# Fitting a minibinder to a helical face of TrmJ

The binder covers a mostly helical surface near the C-terminus of TrmJ, a tRNA (cytidine/uridine-2'-O-)-methyltransferase. This patch has hydrophobic side chains in the middle, with charged residues and a short loop around them. Everything said here about structures and binding comes from computed predictions, not measurements.

Target sequence: MGDHRDERLPTFKKDVCIVLVNPQTDGNIGAVARSMLNFGFTDLRIVGRTPDWSEEARNRAKNAQTVLEKSQCFESFQDAISDCSIVVGTSGKREDGDKTAMRHFLLPDELPSRLSNAEGRVALVFGPEGKGLLNEELSMCDLLVTIPTWEGYPILNLSHAVTVICYSWFISSDRSTPFGAGERLLEPELRIRLRQEIARLTEKMPAKDHRRKGIEETLVRVILRGLPKDDEIHRLLGVISEAADSFEKNDS

Starting binder: MSDSDSQARKIEANMTAIIVAAIGMDQGKDRKLIMELLDTVRNGDLDDPKVQERIEELIRKILES

This is the structural model for those sequences.
């Protein structure tokens, strides 16, 4: 175990939280806390657990016990991300074919540069050991990231997945200077409203009922993957709302 | 009928603008042109042929950017 040093935590340009959904073992939670602090992350959020940490979790966290002690526990995923402007889900899924033009999943080293213009808190979301995030949880994410591994042994431990993502963020982020005054915040409420209006649009548009959820999820993902700013979201909302209104009038 | 044609034109313009904006922002296309497209569709008289031509021009410029 290395010595704890009296050093200031790095200042990232973005507020970043790590969200664990239904983690299965206390040892992994402790290991995650340790990995987070190795790269200067301290905002840990846990869905589906109470904050009664075992000796194993505390031992695995080592000098990062403060991360565990200050962690927030939530009953629902929706609550854990309610104050986040950008929600990034991790997935173990692999995509066949060429990814040069239209990627479904980002790679870890692409994530910080893709979010360089994003405003507000970023959630980095990890599913339980083995199963990963459910489709319902993935549908609430704005961006998806996959960690490529050798096909002969593709399964990553939860704490190792967190380490890779935190490392990628750490090496790519400007840690010495906060953003200047006047940068607009991406309001989490606008993110929610955009998702709500897209849902209304797809409910009212002519489509086969079994396709509506897929269309909604695709439209949400592509729009939010573009990382619109607040004023861009307002313009999109106006056009989306008008389209939805037009379909409603045609139904009467 | 003029009302039926006008309503269909509005729906088409809004849906096209949503799709072009979504794909364009995701692909790093010119954001100022995308915002101008959205403003034109929202604020313009969609029955005016000059507005229709402007929308088509904006879409072409966005795809080429």
């Amino acid at each position: 175990m290395g010595d704890h040093r009296d050093e200031r935590l790095p200042t990232f340009k973005k507020d970043v939280c790590i969200v664990l959904v239904n983690p299965q073992t206390d040892g992994n939670i402790g290991a995650v806390a340790r990995s987070m602090l190795n790269f200067g992350f301290t905002d840990l959020r846990i869905v589906g657990r109470t904050p009664d940490w075992s000796e194993e979790a505390r031992n695995r966290a080592k000098n990062a016990q403060t991360v565990l002690e200050k962690s927030q526990c939530f009953e629902s995923f929706q609550d854990a991300i309610s104050d986040c402007s950008i929600v990034v889900g991790t997935s173990g899924k692999r995509e066949d074919g060429d990814k040069t033009a239209m990627r479904h999943f980002l790679l870890p080293d692409e994530l910080p540069s893709r979010l360089s213009n994003a405003e507000g808190r970023v959630a980095l979301v990890f599913g339980p050991e083995g199963k990963g995030l459910l489709n319902e949880e993935l549908s609430m994410c704005d961006l998806l990231v996959t960690i490529p591994t050798w096909e002969g042994y593709p399964i990553l431990n939860l704490s190792h997945a967190v380490t890779v993502i935190c490392y990628s963020w750490f090496i790519s982020s400007d840690r010495s200077t906060p953003f200047g005054a006047g940068e607009r915040l991406l309001e989490p409420e606008l993110r929610i409203r955009l998702r709500q209006e897209i849902a209304r649009l797809t409910e009212k548009m002519p489509a086969k009922d079994h396709r509506r959820k897929g269309i909604e999820e695709t439209l949400v993902r592509v729009i939010l993957r573009g990382l619109p700013k607040d004023d861009e979201i307002h313009r999109l909302l106006g056009v989306i709302s008008e389209a939805a209104d037009s379909f409603e009038k045609n139904d009467s | 009928m003029s009302d039926s044609d006008s309503q269909a034109r509005k729906i088409e313009a809004n849906m096209t603008a949503i799709i072009v904006a979504a794909i364009g922002m995701d692909q790093g296309k010119d954001r100022k042109l995308i915002m101008e497209l959205l403003d034109t569709v929202r604020n313009g008289d969609l029955d005016d042929p000059k507005v229709q031509e402007r929308i088509e021009e904006l879409i072409r410029k966005i795809l080429e950017s």

The binder has 65 residues, so any residue numbered above 65 belongs to the target. Its first helix lies across target residues including Phe247, Val239 and Ile223, while its second runs past Glu232, Arg235 and Gly238. Each mutant is made from the running best and compared with it.

## Mutant 1: A17K

When A17K is applied, binding is predicted to weaken sharply. Binder Ala17, in the first helix, only grazes target Val239. The lysine version has no reliably modelled placement, so I can only infer that a long, charged side chain fits poorly beside that valine. Ala17 stays.

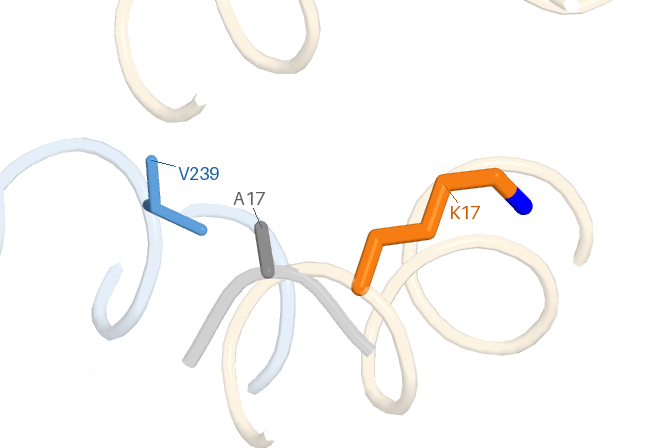
A17K laid onto the earlier design's pose near target Val239, with the old side chain gray, the new one orange and the target blue. Dashes in these pictures mark polar contacts in a single prediction; some don't hold up in repeat predictions, and the text doesn't count them.

## Mutant 2: N14H

The binder with N14H is expected to bind more strongly than the running best. Asn14, in the first helix, rests against target Val239 and Ala243. Histidine keeps both contacts, and it also packs against Glu242 and hydrogen bonds to it. A ring with polar nitrogens plausibly suits this boundary between hydrophobic and acidic surface. N14H is carried forward.

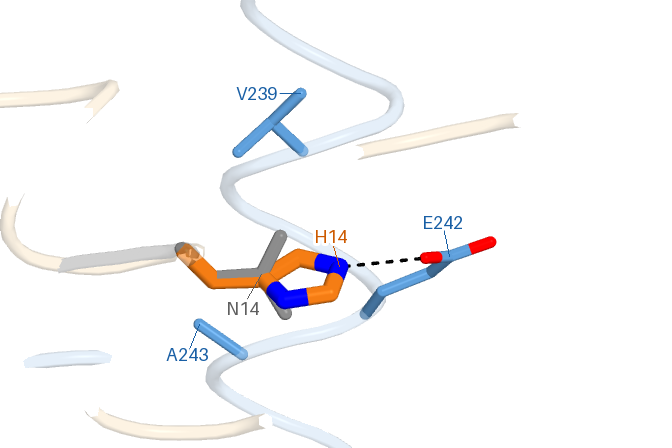
N14H with target Val239, Glu242 and Ala243.

## Mutant 3: Q7S and I11W

All told, the Q7S and I11W mutant is predicted to bind much more weakly. Early in the first helix, Gln7 brushes target Ser246, Lys249 and Asn250, whereas serine brushes only Asn250. Ile11 sits against Ser246 and Phe247. Tryptophan keeps Phe247 but trades Ser246 for Pro206, and binder Met15 loses its own contact with Phe247. The bulky ring may disturb local packing, although the two replacements cannot be separated. Neither is kept.

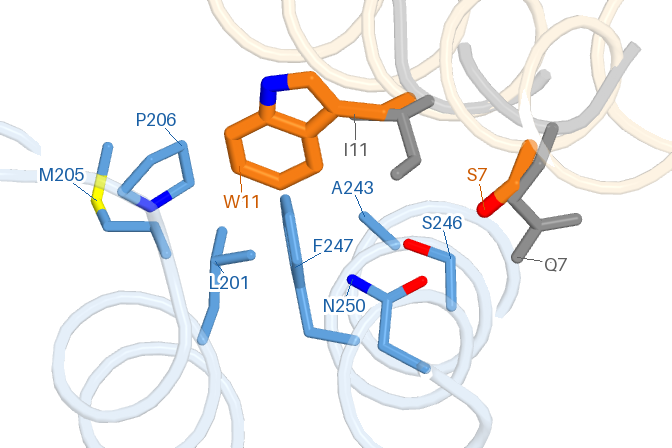
Q7S and I11W with target residues including Pro206, Ser246, Phe247 and Asn250.

## Mutant 4: R31K and R42T

With R31K and R42T, predicted affinity falls steeply. Both sites are in the second helix. Arg31 hydrogen bonds to the backbone of target Gly226 and forms a salt bridge with Glu232, while Arg42 lies against Gly238 and pairs with Glu242. The mutant cannot be placed with confidence. Lysine lacks arginine's branched array of hydrogen bond donors, and threonine lacks its reach and charge, so either could be responsible. Both are dropped.

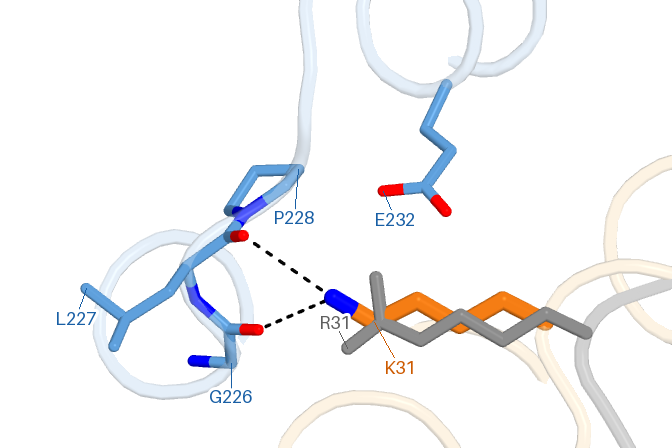
R31K with target Gly226, Leu227, Pro228 and Glu232.

## Mutant 5: H14Y and M25L

The sequence containing H14Y and M25L is modelled as binding more tightly. Tyr14 covers target Val239, Glu242 and Ala243 as histidine does, but without the hydrogen bond. Late in the first helix, Met25 packs against Pro228, whereas leucine only skims Gly226, Pro228, Glu232 and Leu236. Binder Asp26 gains contact with Val222. These contacts do not clearly explain the gain or assign it to one replacement. Both are carried forward.

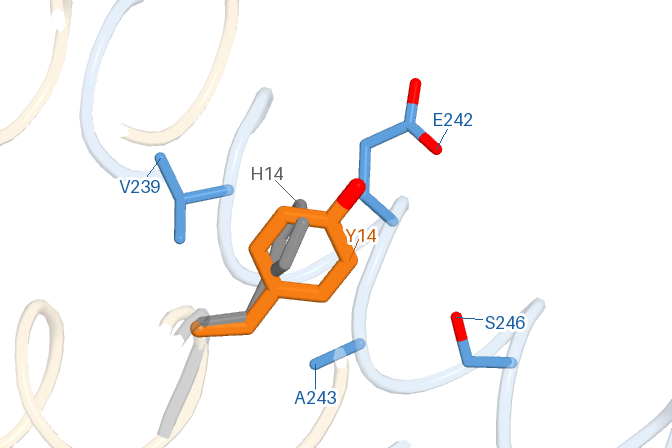
H14Y with target Val239, Glu242, Ala243 and Ser246.

## Mutant 6: L25Q

When L25Q is applied, the predicted hold on the target weakens greatly. Leu25 makes only light contact around target Pro228 and Leu236, yet glutamine leaves no dependable model of the complex. A polar amide may be costly in this partly hydrophobic spot, though such faint contacts hardly explain so large an effect. Leu25 stays.

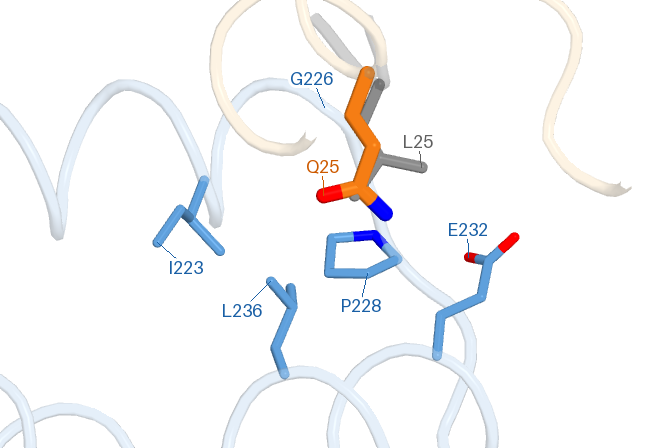
L25Q with target Ile223, Gly226, Pro228, Glu232 and Leu236.

## Mutant 7: A22G and R31P

The binder with A22G and R31P is expected to bind far less strongly than the running best. Glycine removes the methyl group that Ala22 sets against target Ile223, and proline removes the side chain that holds Gly226 and Glu232. No trustworthy bound arrangement emerges. Both new residues also tend to destabilize helices, so the binder's fold may suffer too. Neither is kept.

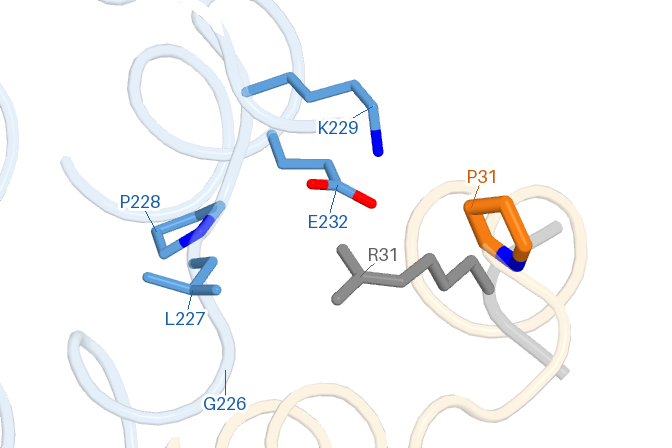
R31P with target Gly226, Pro228, Lys229 and Glu232.

## Mutant 8: Q7R and Y14W

Overall, the Q7R and Y14W mutant is predicted to bind more weakly. Arg7 settles against target Asn250, which glutamine only brushes, and Trp14 adds Ser246 to tyrosine's contacts. Elsewhere, binder Val41 gains Val239, but Ile18 loses Leu219. Extra contact at the edge may come at the expense of central packing, though neither replacement is tested alone. The running best is unchanged.

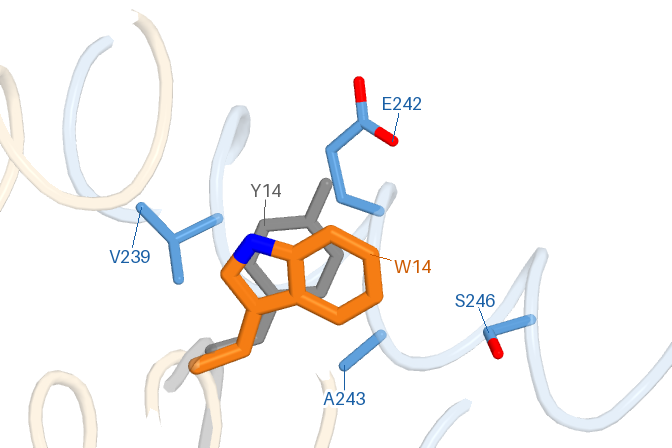
Y14W with target Val239, Glu242, Ala243 and Ser246.

## Mutant 9: I18Y and M35D

With I18Y and M35D, computed affinity is far lower. Ile18 points from the first helix into target Leu219, Val239 and Ile240, while Met35 in the second helix lies along Glu232 and Arg235. The mutant's position on the target is uncertain. Tyrosine may be too large for the hydrophobic cluster, and aspartate would bring negative charge near Glu232. Both are discarded.

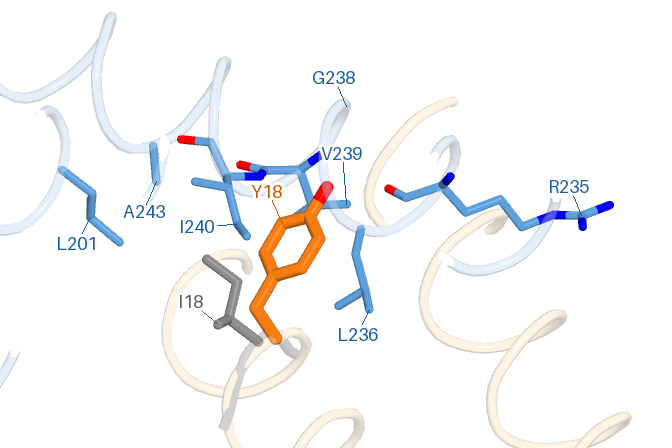
I18Y laid onto the earlier design's pose, with target residues including Leu201, Leu236, Val239 and Ile240.

## Mutant 10: I18M

The sequence containing I18M is predicted to bind more loosely. Methionine keeps target Leu219 and Ile240 but exchanges Val239 for Leu201. Binder Leu25 gains Gly226, while Asp26 and Arg31 lose their packing against Val222 and Glu232, respectively. Both side chains are hydrophobic, so isoleucine's compact, branched shape probably matters. Ile18 stays.

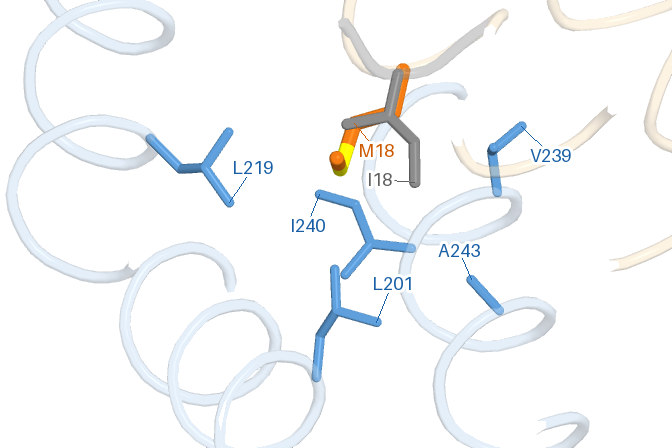
I18M with target Leu201, Leu219, Val239 and Ile240.

## Mutant 11: R31A

When R31A is applied, binding is expected to weaken greatly. Alanine loses the hydrogen bond to target Gly226 and the salt bridge with Glu232, which it now scarcely reaches. New packing by binder Leu25, Met35 and Arg42 does not compensate. This single replacement isolates Arg31 and suggests that its polar contacts anchor the binder, which also fits the lysine and proline mutants. Arg31 stays.

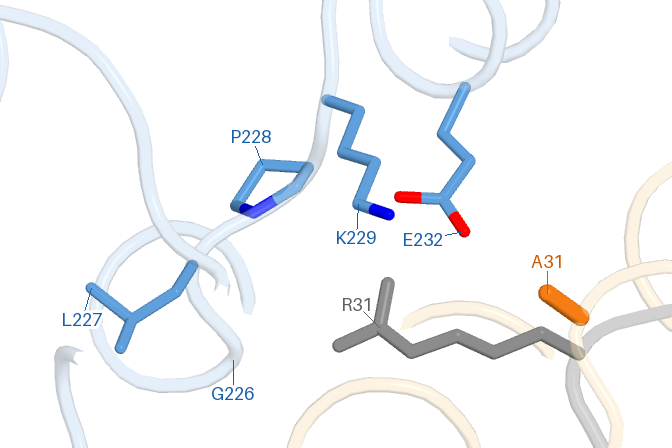
R31A with target Gly226, Pro228 and Glu232.

## Mutant 12: A22L

The binder with A22L is predicted to bind far less tightly than the running best. Leucine reaches target Leu219 and Val222 as well as alanine's partner, Ile223. However, packing is lost between Ile18 and Leu219, Asp26 and Arg225, and Arg31 and Glu232. The larger side chain probably acts as a wedge where the helices need to approach closely. Ala22 stays.

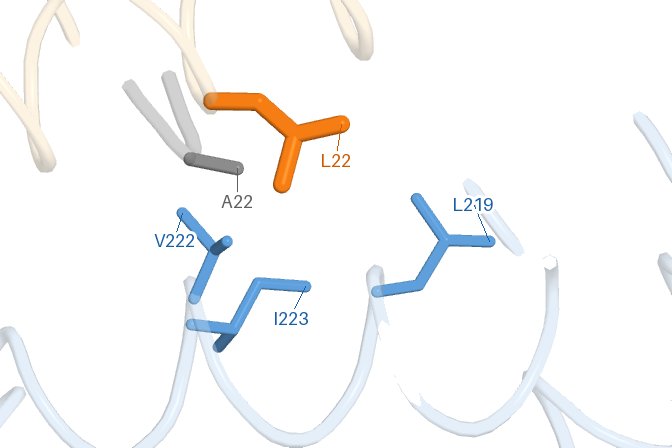
A22L with target Leu219, Val222 and Ile223.

## Mutant 13: Q7L and R42H

All told, the Q7L and R42H mutant is predicted to bind more strongly. Leu7 turns glutamine's glancing contacts with target Ser246, Lys249 and Asn250 into steady packing. Arg42 rests only on Gly238 in the running best, whereas histidine also covers Val239 and Glu242. Binder Ile11 gains Asn250, Leu25 gains Gly226, and Asp26 recovers the salt bridge with Arg114 seen in the starting design. The binder seems to seat more snugly, though neither replacement can take sole credit. Both are carried forward.

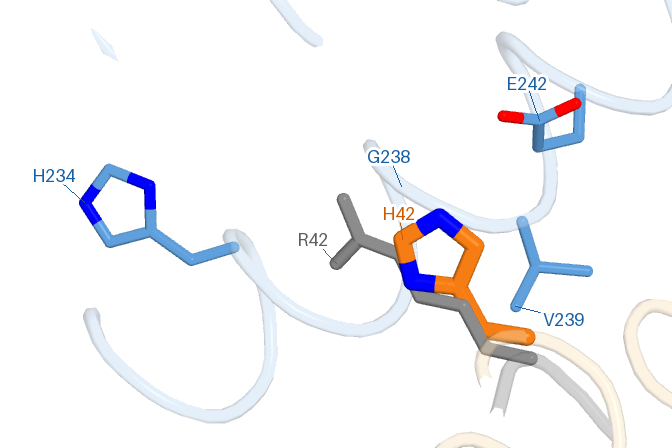
R42H with target His234, Gly238, Val239 and Glu242.

## Mutant 14: H42T

With H42T, predicted affinity drops. Threonine keeps target Val239 but gives up Gly238 and Glu242. Its short, branched side chain probably cannot span the surface that histidine's flat ring covers. His42 stays.

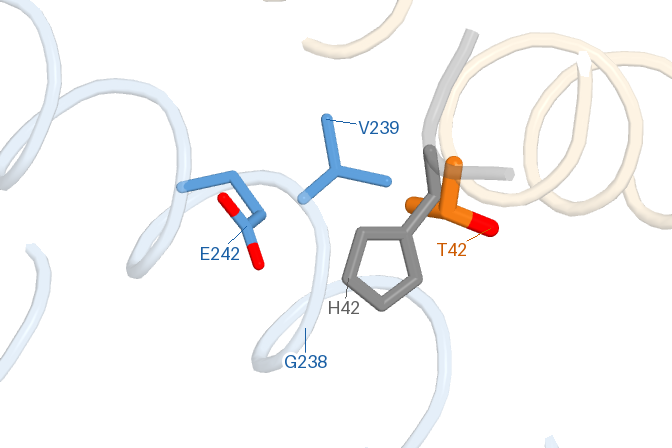
H42T with target Gly238, Val239 and Glu242.

## Mutant 15: I11Y and Q27D

The sequence containing I11Y and Q27D is modelled as binding much more loosely. Tyr11 keeps target Phe247 but leaves Ser246 and Asn250 for Pro206. Binder Leu7 loses Ser246 and Lys249, and Ile18 loses Leu219, although Tyr14 and His42 gain hydrogen bonds to Glu242. Binder position 27 has no lasting target contact with either side chain. The resemblance to I11W points to the large ring, but an effect of Asp27 cannot be excluded. Neither is kept.

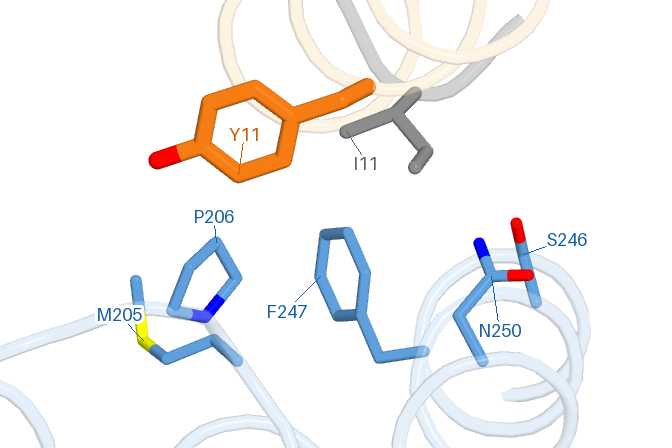
I11Y with target Pro206, Ser246, Phe247 and Asn250.

## What this target wants from a binder

The best design overall is mutant 13, which differs from the start by Q7L, N14Y, M25L and R42H. It is predicted to bind far better than the starting binder, with a confidently modelled interface.

Final binder: MSDSDSLARKIEAYMTAIIVAAIGLDQGKDRKLIMELLDTVHNGDLDDPKVQERIEELIRKILES

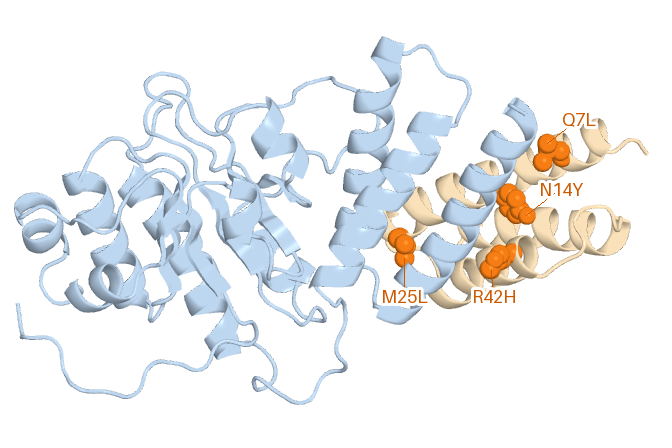
The final complex, with the target pale blue, the binder pale orange and side chains that differ from the start as orange spheres.

The predictions favor a closely fitted hydrophobic center on the first helix: branched Ile18 against target Leu219, Val239 and Ile240, small Ala22 against Ile223, and Ile11 with Met15 against Phe247. Beside Val239 and Glu242, they favor medium-sized rings, namely histidine or tyrosine at binder position 14 and histidine at 42. Leucine appears to suit positions 7 and 25, though each arrives with a second replacement.

Among polar contacts, the predictions most clearly favor Arg31, which engages both the backbone of target Gly226 and the charge of Glu232. Binder Asp26 and Asp39 also pair with target arginines, but neither is varied here.

They disfavor lysine at binder position 17, glutamine at 25, methionine at 18, threonine at 42, added bulk at 22, any loss of Arg31, and probably large aromatics at 11. A bigger side chain that adds contacts of its own tends to fare worse here when it displaces the packing of its neighbors.